Scientist: The target is a DUF3052 domain-containing protein from Tessaracoccus: MGLALGQVVQELGWDEDVDDALRDDIMDIIDAEMIEEPLEAVDVVVLWWRDEDGDVADGLVDAMTDLSGKGWIWLLTPKVGRPGFIDPASIAEGVTVAGLSLTSTANCADDWQATRVVRPKGARR

The starting design is a 66-residue minibinder: DEEDRLELINQIALHIYIYFEENNIDPDEDGEDIDKIAQEIKKEFPDVDIDEIKALVEYVLEKRKQ

In silico complex, binder last:
């Protein structure tokens, strides 16, 4: 997942179905708790999102609120066969609608698909 | 194992979408080179039959046109 000691990580979309082992691994790597309501910009947002949570794009727009200019989002969606599964086409569409880019995947949880979402390269801001 | 196969299919689909993003592929355009795309995807999935990857590329292209 490209996480390192000293990074500031926001967690959004937490519910009782999250992967507690993954949460523990993240917090061990960064040597800190993940933050729900940050007071300053964060390096990474971990976003848990299920089909019942609404449009993927809306979750991604929320995740951008406190995200630093060099930061990225780890979008966590249930894998196929699990409650709340979101298919790849819907993930890709949501990323596009939010004005973002899908860059990679990670294998970090048995029941959750991790996809890395970034601001588009080459865009003048 | 049917769930493992479905997970693999979904991983391939995500990598096809990533490839489209990285290469600025517009699925609304005619003339996409399905064989070239599938060969690049197969580099990430060497144990998957190229014909299955081509079918998934075609599926993704058709779905994006709508």
């Amino acid at each position: 997942m490209g996480l390192a000691l000293g990074q500031v990580v926001q967690e959004l979309g937490w519910d009782e179905d999250v992967d507690d082992a993954l949460r523990d691994d993240i917090m061990d790597i960064i040597d800190a708790e993940m933050i729900e309501e940050p007071l300053e910009a964060v390096d990474v947002v971990v976003l848990w999102w299920r089909d019942e949570d609404g449009d993927v794009a809306d979750g991604l727009v929320d995740a951008m609120t406190d995200l630093s200019g060099k930061g990225w989002i780890w979008l966590l969606t249930p894998k196929v066969g699990r409650p709340g599964f979101i298919d790849p086409a819907s993930i890709a569409e949501g990323v596009t609608v939010a004005g973002l880019s899908l860059t990679s995947t990670a294998n970090c949880a048995d029941d959750w698909q991790a996809t890395r979402v970034v601001r588009p390269k080459g865009a003048r801001r | 194992d049917e769930e493992d196969r479905l997970e693999l299919i979904n991983q391939i689909a995500l990598h096809i979408y990533i490839y489209f993003e990285e290469n600025n592929i517009d699925p609304d355009e005619d003339g996409e080179d399905i064989d070239k795309i599938a060969q690049e995807i197969k580099k990430e999935f060497p144990d998957v039959d190229i014909d299955e990857i081509k079918a998934l590329v075609e599926y993704v292209l058709e779905k994006r046109k709508q």

Where do they meet?

Colleague: Every structure and outcome here is computed, with no experimental check. The binder's first helix lies across a target loop around V80, a helix bearing P88, A89 and A92, and strands carrying S101 to T105 and Q113. Its third helix reaches the target's D87 and A89.

Scientist: The first trial changes the binder by K36E+R64K. K36, in helix 2, has no stable target contact, and R64, in helix 3, grazes target T96. What happens?

Colleague: It scores about level, so the start remains the working design. Neither new residue engages the target, and there was probably little to lose.

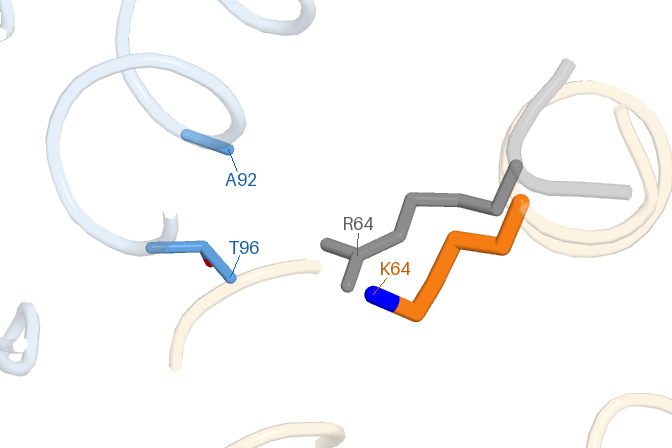
R64K near target A92 and T96, with the old side chain gray, the new one orange and target residues blue. Throughout, dashed lines are the polar contacts of just the one model drawn; the text goes by what most predictions agree on, which may be fewer bonds.

Scientist: And L6F+K63I? L6 rests against target V80, while K63 forms a salt bridge with target D87 and touches A89.

Colleague: That comes out far behind in the prediction. The binder cannot be placed reliably, so contacts cannot tell us which change is responsible.

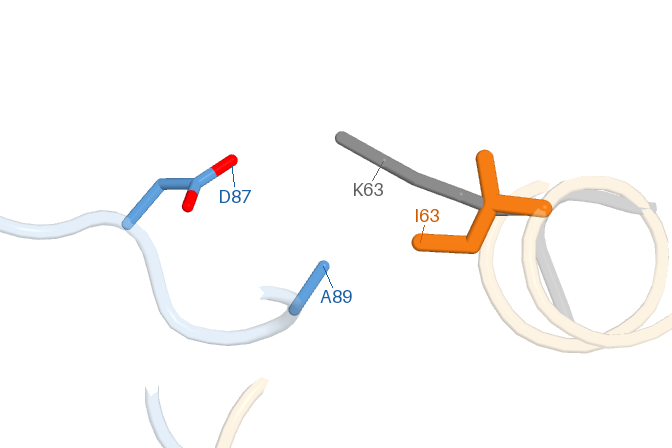
K63I laid onto the earlier design's pose, beside target D87 and A89.

Scientist: What about K63G+R64S, replacing both the bridge to target D87 and the light touch on T96?

Colleague: The prediction is about unchanged. Neither small residue holds a target contact, which suggests the salt bridge is dispensable.

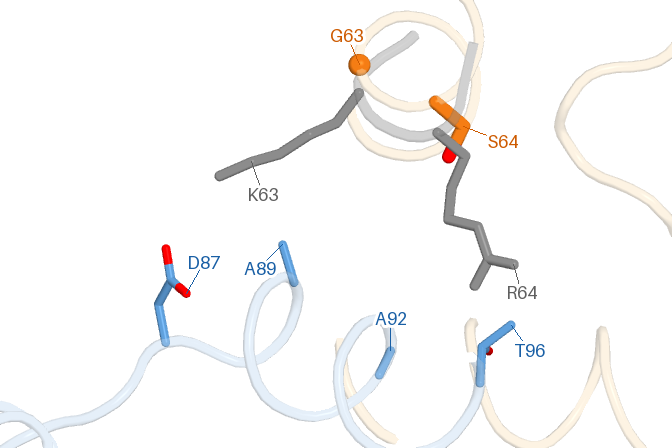
K63G+R64S with target D87, A89, A92 and T96.

Scientist: In D1S+E21D, D1 has no target partner, and E21, in helix 1, hydrogen-bonds to target S101. How does it fare?

Colleague: It is predicted to improve binding and becomes the working design. S1 stays free, while D21 touches S101 and hydrogen-bonds to the backbone of target L102. The shorter acid may suit that strand better, though the changes are not tested separately.

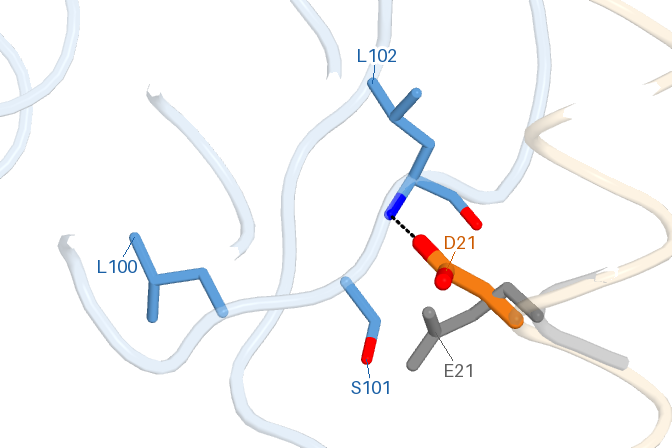
E21D beside target L100, S101 and L102.

Scientist: What does L6I+R64I do, at the contacts with target V80 and T96?

Colleague: It scores below the working design. I6 still meets V80, I64 has no partner, and binder N10 loses target F85. Branching close to the backbone at position 6 may shift how the helix sits.

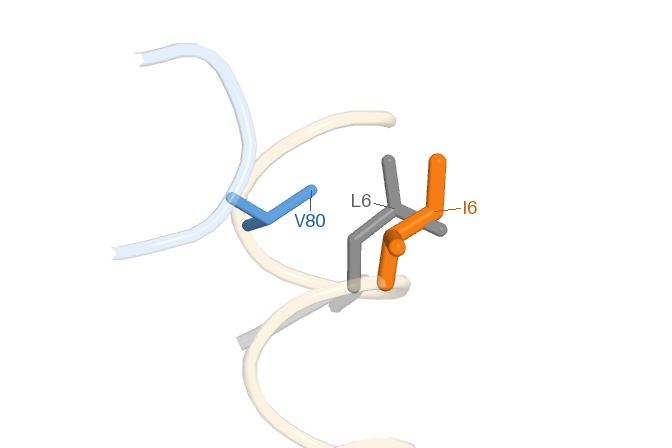
L6I beside target V80.

Scientist: Take Q11N+D21Q. Q11 hydrogen-bonds to target Q113, and D21 to the L102 backbone.

Colleague: The pair is predicted to impair binding. N11 bonds to target T105 instead, while Q21 keeps the aspartate's contacts. Side-chain length may matter at either position.

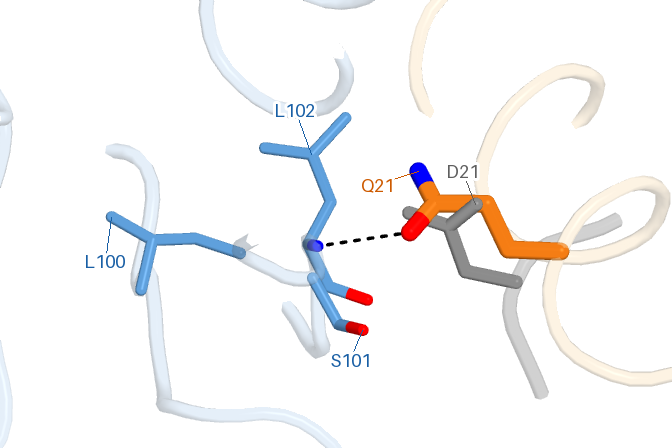
D21Q with target L100, S101 and L102.

Scientist: How about L6Y+Q11M, where the old residues meet target V80 and Q113?

Colleague: It falls far behind in the prediction. Y6 still touches V80, and M11 lies against Q113 without a hydrogen bond. The ring may be too bulky, or methionine may suit its polar neighbor poorly.

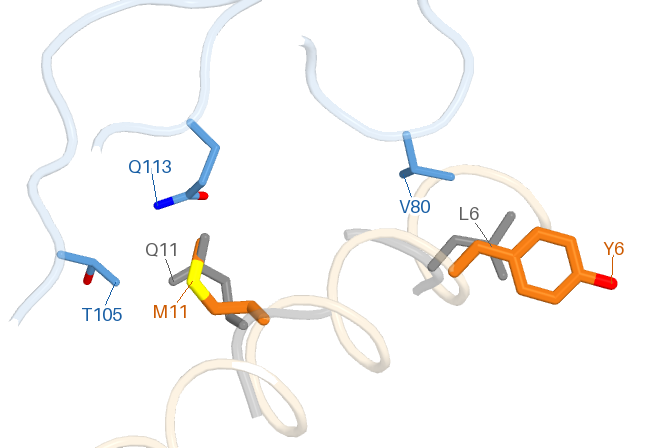
L6Y+Q11M with target V80, T105 and Q113.

Scientist: Next is L14M+R64K. L14 nestles among target P88, I91, T105, Q113 and T115, and R64 brushes T96.

Colleague: This scores below the working design. M14 keeps only P88 and I91, K64 is unengaged, and binder H15 loses its hydrogen bond to T105, although binder E7 and N10 gain others. Leucine's forked end probably spans the target's helix and strands better.

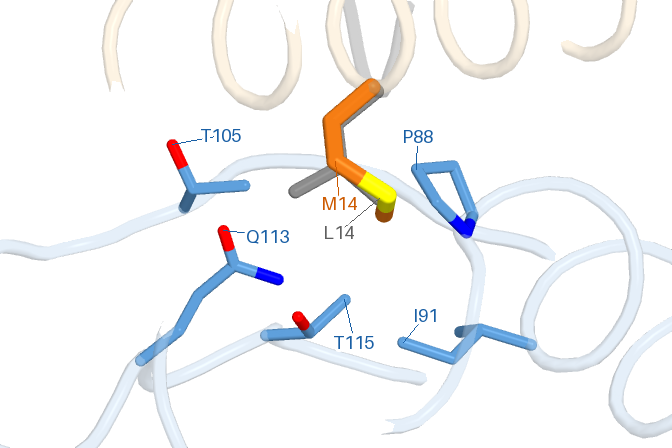
L14M among target P88, I91, T105, Q113 and T115.

Scientist: And Y17P+D21N? Y17 covers target P88, A89 and A92, and D21 meets S101 and L102.

Colleague: It is predicted to impair binding greatly. P17 touches A92 and L102, N21 bonds to S101, and binder Y59 reaches target D87 and A89, while binder L14 and H15 lose contacts. Proline removes the broad ring and probably distorts the helix.

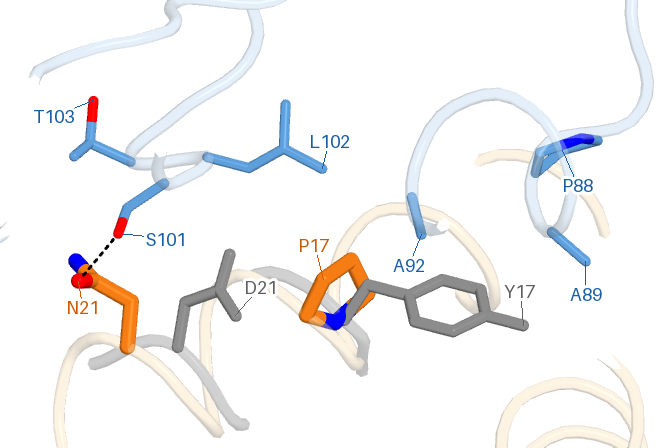
Y17P+D21N with target P88, A89, A92 and S101 to T103.

Scientist: What of E3Y+D21P? E3 forms a salt bridge with target R82, and D21 holds the L102 backbone.

Colleague: It scores far below the working design. Y3 lies along target V80 to R82 and makes hydrogen bonds there, but P21 loses the strand and binder H15 its bond to T105. Another helical proline plausibly outweighs anything tyrosine adds.

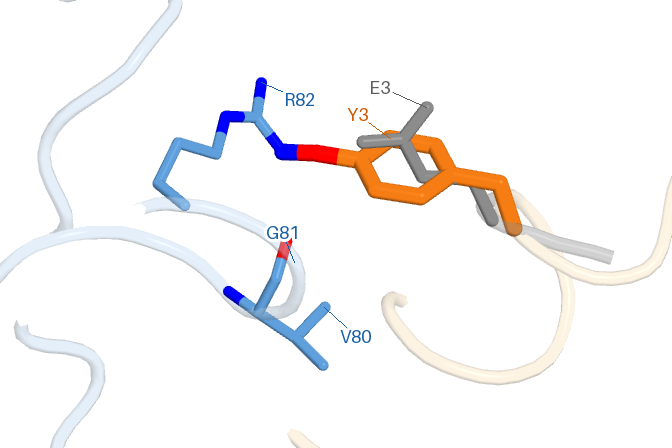
E3Y beside target V80, G81 and R82.

Scientist: Consider H15K+I18V. H15 hydrogen-bonds to target T105, and I18 sits against L102, T103 and S104.

Colleague: That comes out ahead in the prediction and is carried forward. K15 bonds to T105 and lies against it, and V18 keeps isoleucine's partners. Binder D21 now nestles against target L102, binder E22 meets T103, and binder R64 bonds to T96. Smaller valine may let the helix settle closer, though lysine could contribute too.

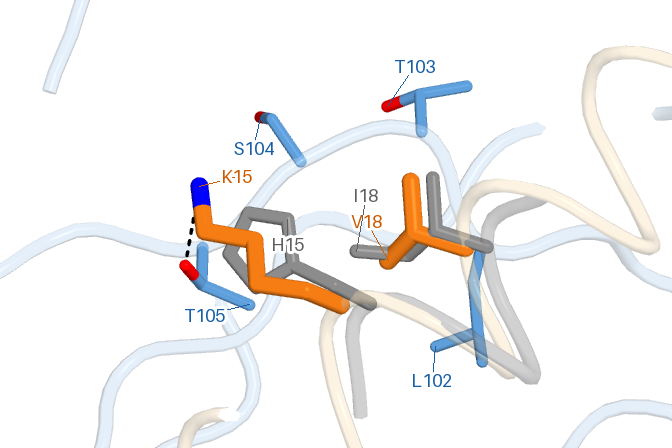
H15K+I18V along target L102 to T105.

Scientist: Then K63V+R64E? K63 now only skims target A89, and R64 has that bond to T96.

Colleague: The prediction is roughly a tie, so the working design stays. V63 is free, E64 skims A89, and binder E7 gains a salt bridge to target R82. The T96 bond seems inessential.

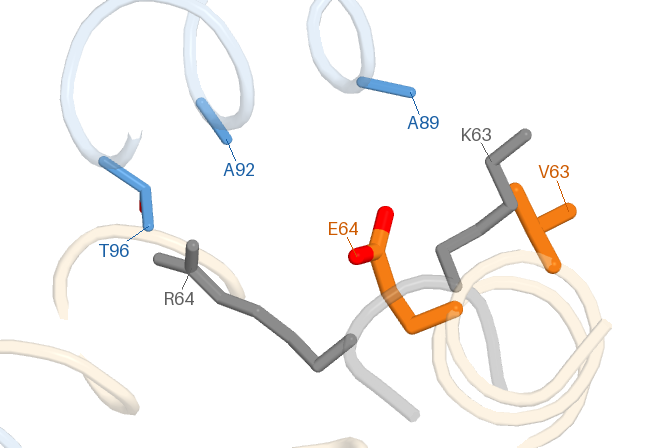
K63V+R64E near target A89, A92 and T96.

Scientist: How does E7R+L14E do? E7 touches target K79 and V80, and L14 touches P88, T105 and Q113.

Colleague: It lands far behind in the prediction, with no dependable placement of the binder. Burying an acid at 14 is probably costly, and arginine at 7 may be repelled by target K79 and R82.

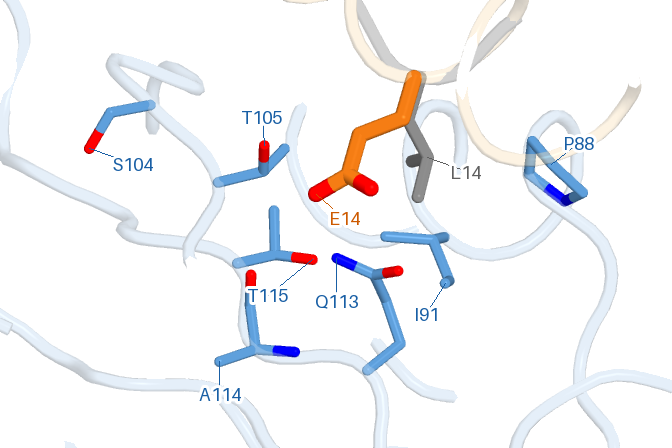
L14E laid onto the earlier design's pose, among target residues including P88, T105 and Q113.

Scientist: And E3Q+N10Q? E3 pairs with target R82, and N10 lies against F85 and P88.

Colleague: It scores about the same and is not kept. Both glutamines hydrogen-bond to the target's V80 backbone, Q10 trades F85 for V80, and binder E7 takes over R82. Gains and losses may cancel.

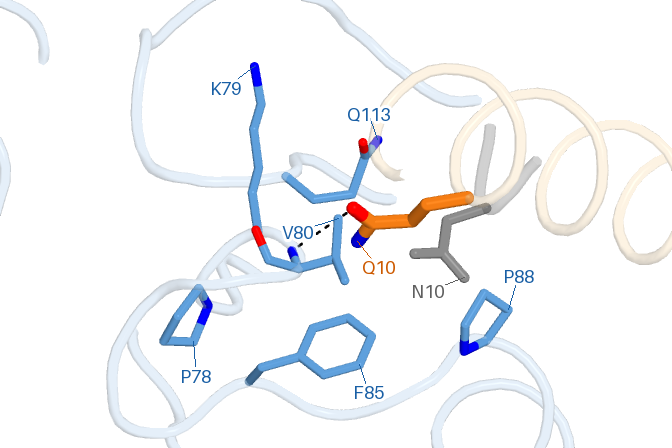
N10Q with target residues including V80, F85 and P88.

Scientist: What about L6I+V18T? L6 meets target V80, and V18 meets L102 to S104.

Colleague: It is predicted to impair binding sharply. Both positions keep their partners, binder E7 gains a bond to V80, and binder R64 loses T96, which hardly explains so large a drop. Threonine may bury a hydroxyl unfavorably, but L6I was also in an earlier losing pair.

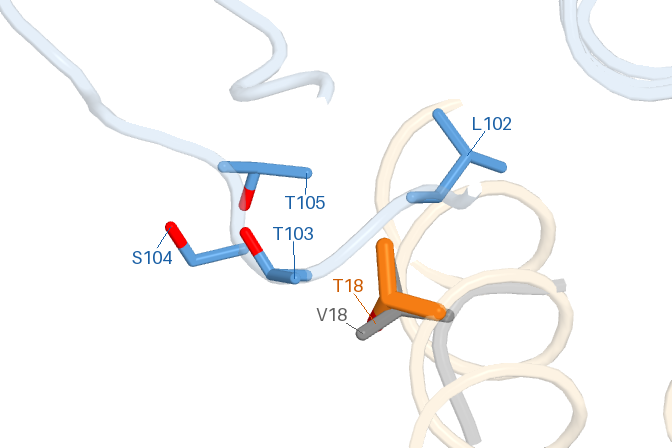
V18T along target L102 to T105.

Scientist: Take V18L+R64S, changing that same strand contact and the bond to target T96.

Colleague: This scores far below the working design. L18 keeps the strand contacts, S64 has none, and binder K63 regains target A89. Binder D21 and E22 no longer press against L102 and T103, so the larger leucine may prop the helix away.

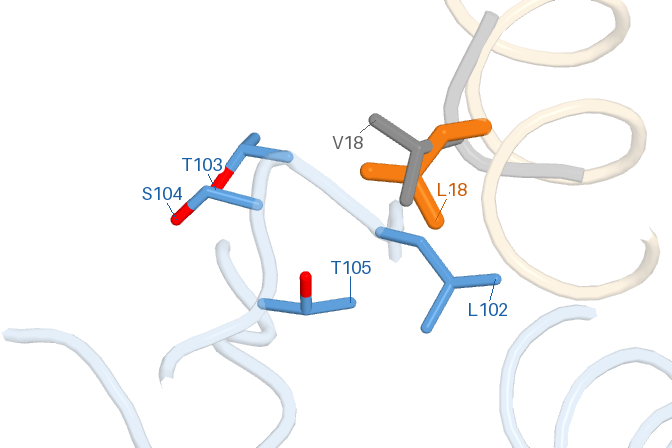
V18L along target L102 to T105.

Scientist: And E3Q+Q11E? E3 bridges to target R82, and Q11 hydrogen-bonds to Q113.

Colleague: It comes out ahead in the prediction and becomes the working design. Q3 bonds to the target's V80 backbone and binder E7 pairs with R82, while E11 has no lasting contact and binder D21 leaves S101. The contacts do not clearly explain the gain, since E3Q made the same bond in a pair that only tied.

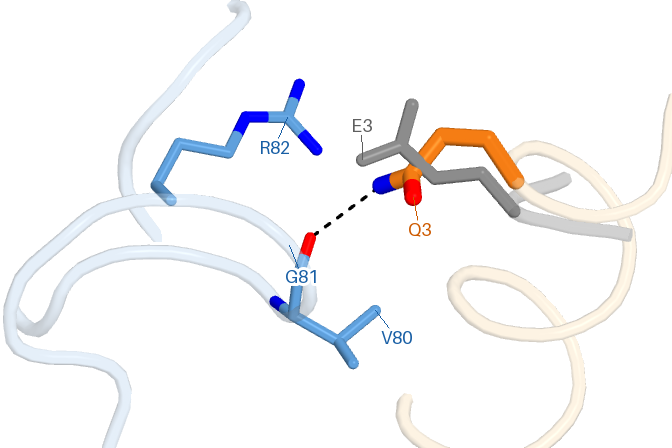
E3Q beside target V80, G81 and R82.

Scientist: Which design is best overall?

Colleague: The one carrying D1S+E3Q+Q11E+H15K+I18V+E21D, which scores far above the start and has a confidently predicted interface: SEQDRLELINEIALKIYVYFDENNIDPDEDGEDIDKIAQEIKKEFPDVDIDEIKALVEYVLEKRKQ

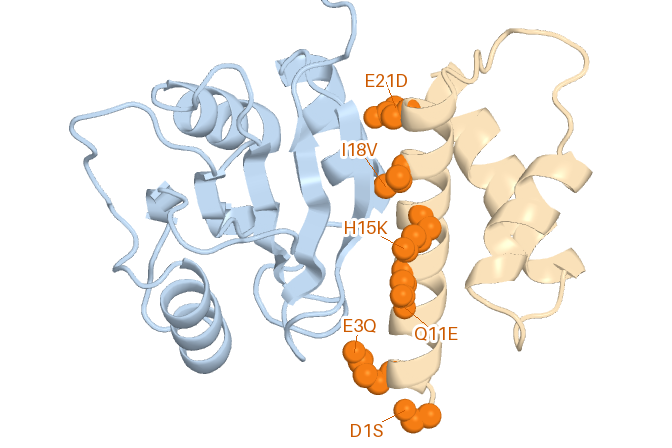
The final complex, with the target pale blue, the binder pale orange and side chains that differ from the start as orange spheres.

Scientist: So what does this target want from a binder?

Colleague: The predictions favor one intact helix with closely sized nonpolar side chains: L6 on target V80, A13 on P88, L14 between P88 and the strands, Y17 over P88 to A92, and compact V18 against L102 to S104. Polar residues flank them: Q3 and E7 at the target's V80 to R82 loop, N10 by F85, K15 at T105, and a short acid at 21 by the L102 backbone. Binder positions 63 and 64 appear tolerant.

They disfavor prolines in that helix, rings or isoleucine at 6, leucine or threonine at 18, methionine or an acid at 14, and a positive charge at 7. Every trial pairs its changes, so each single-position preference is an inference.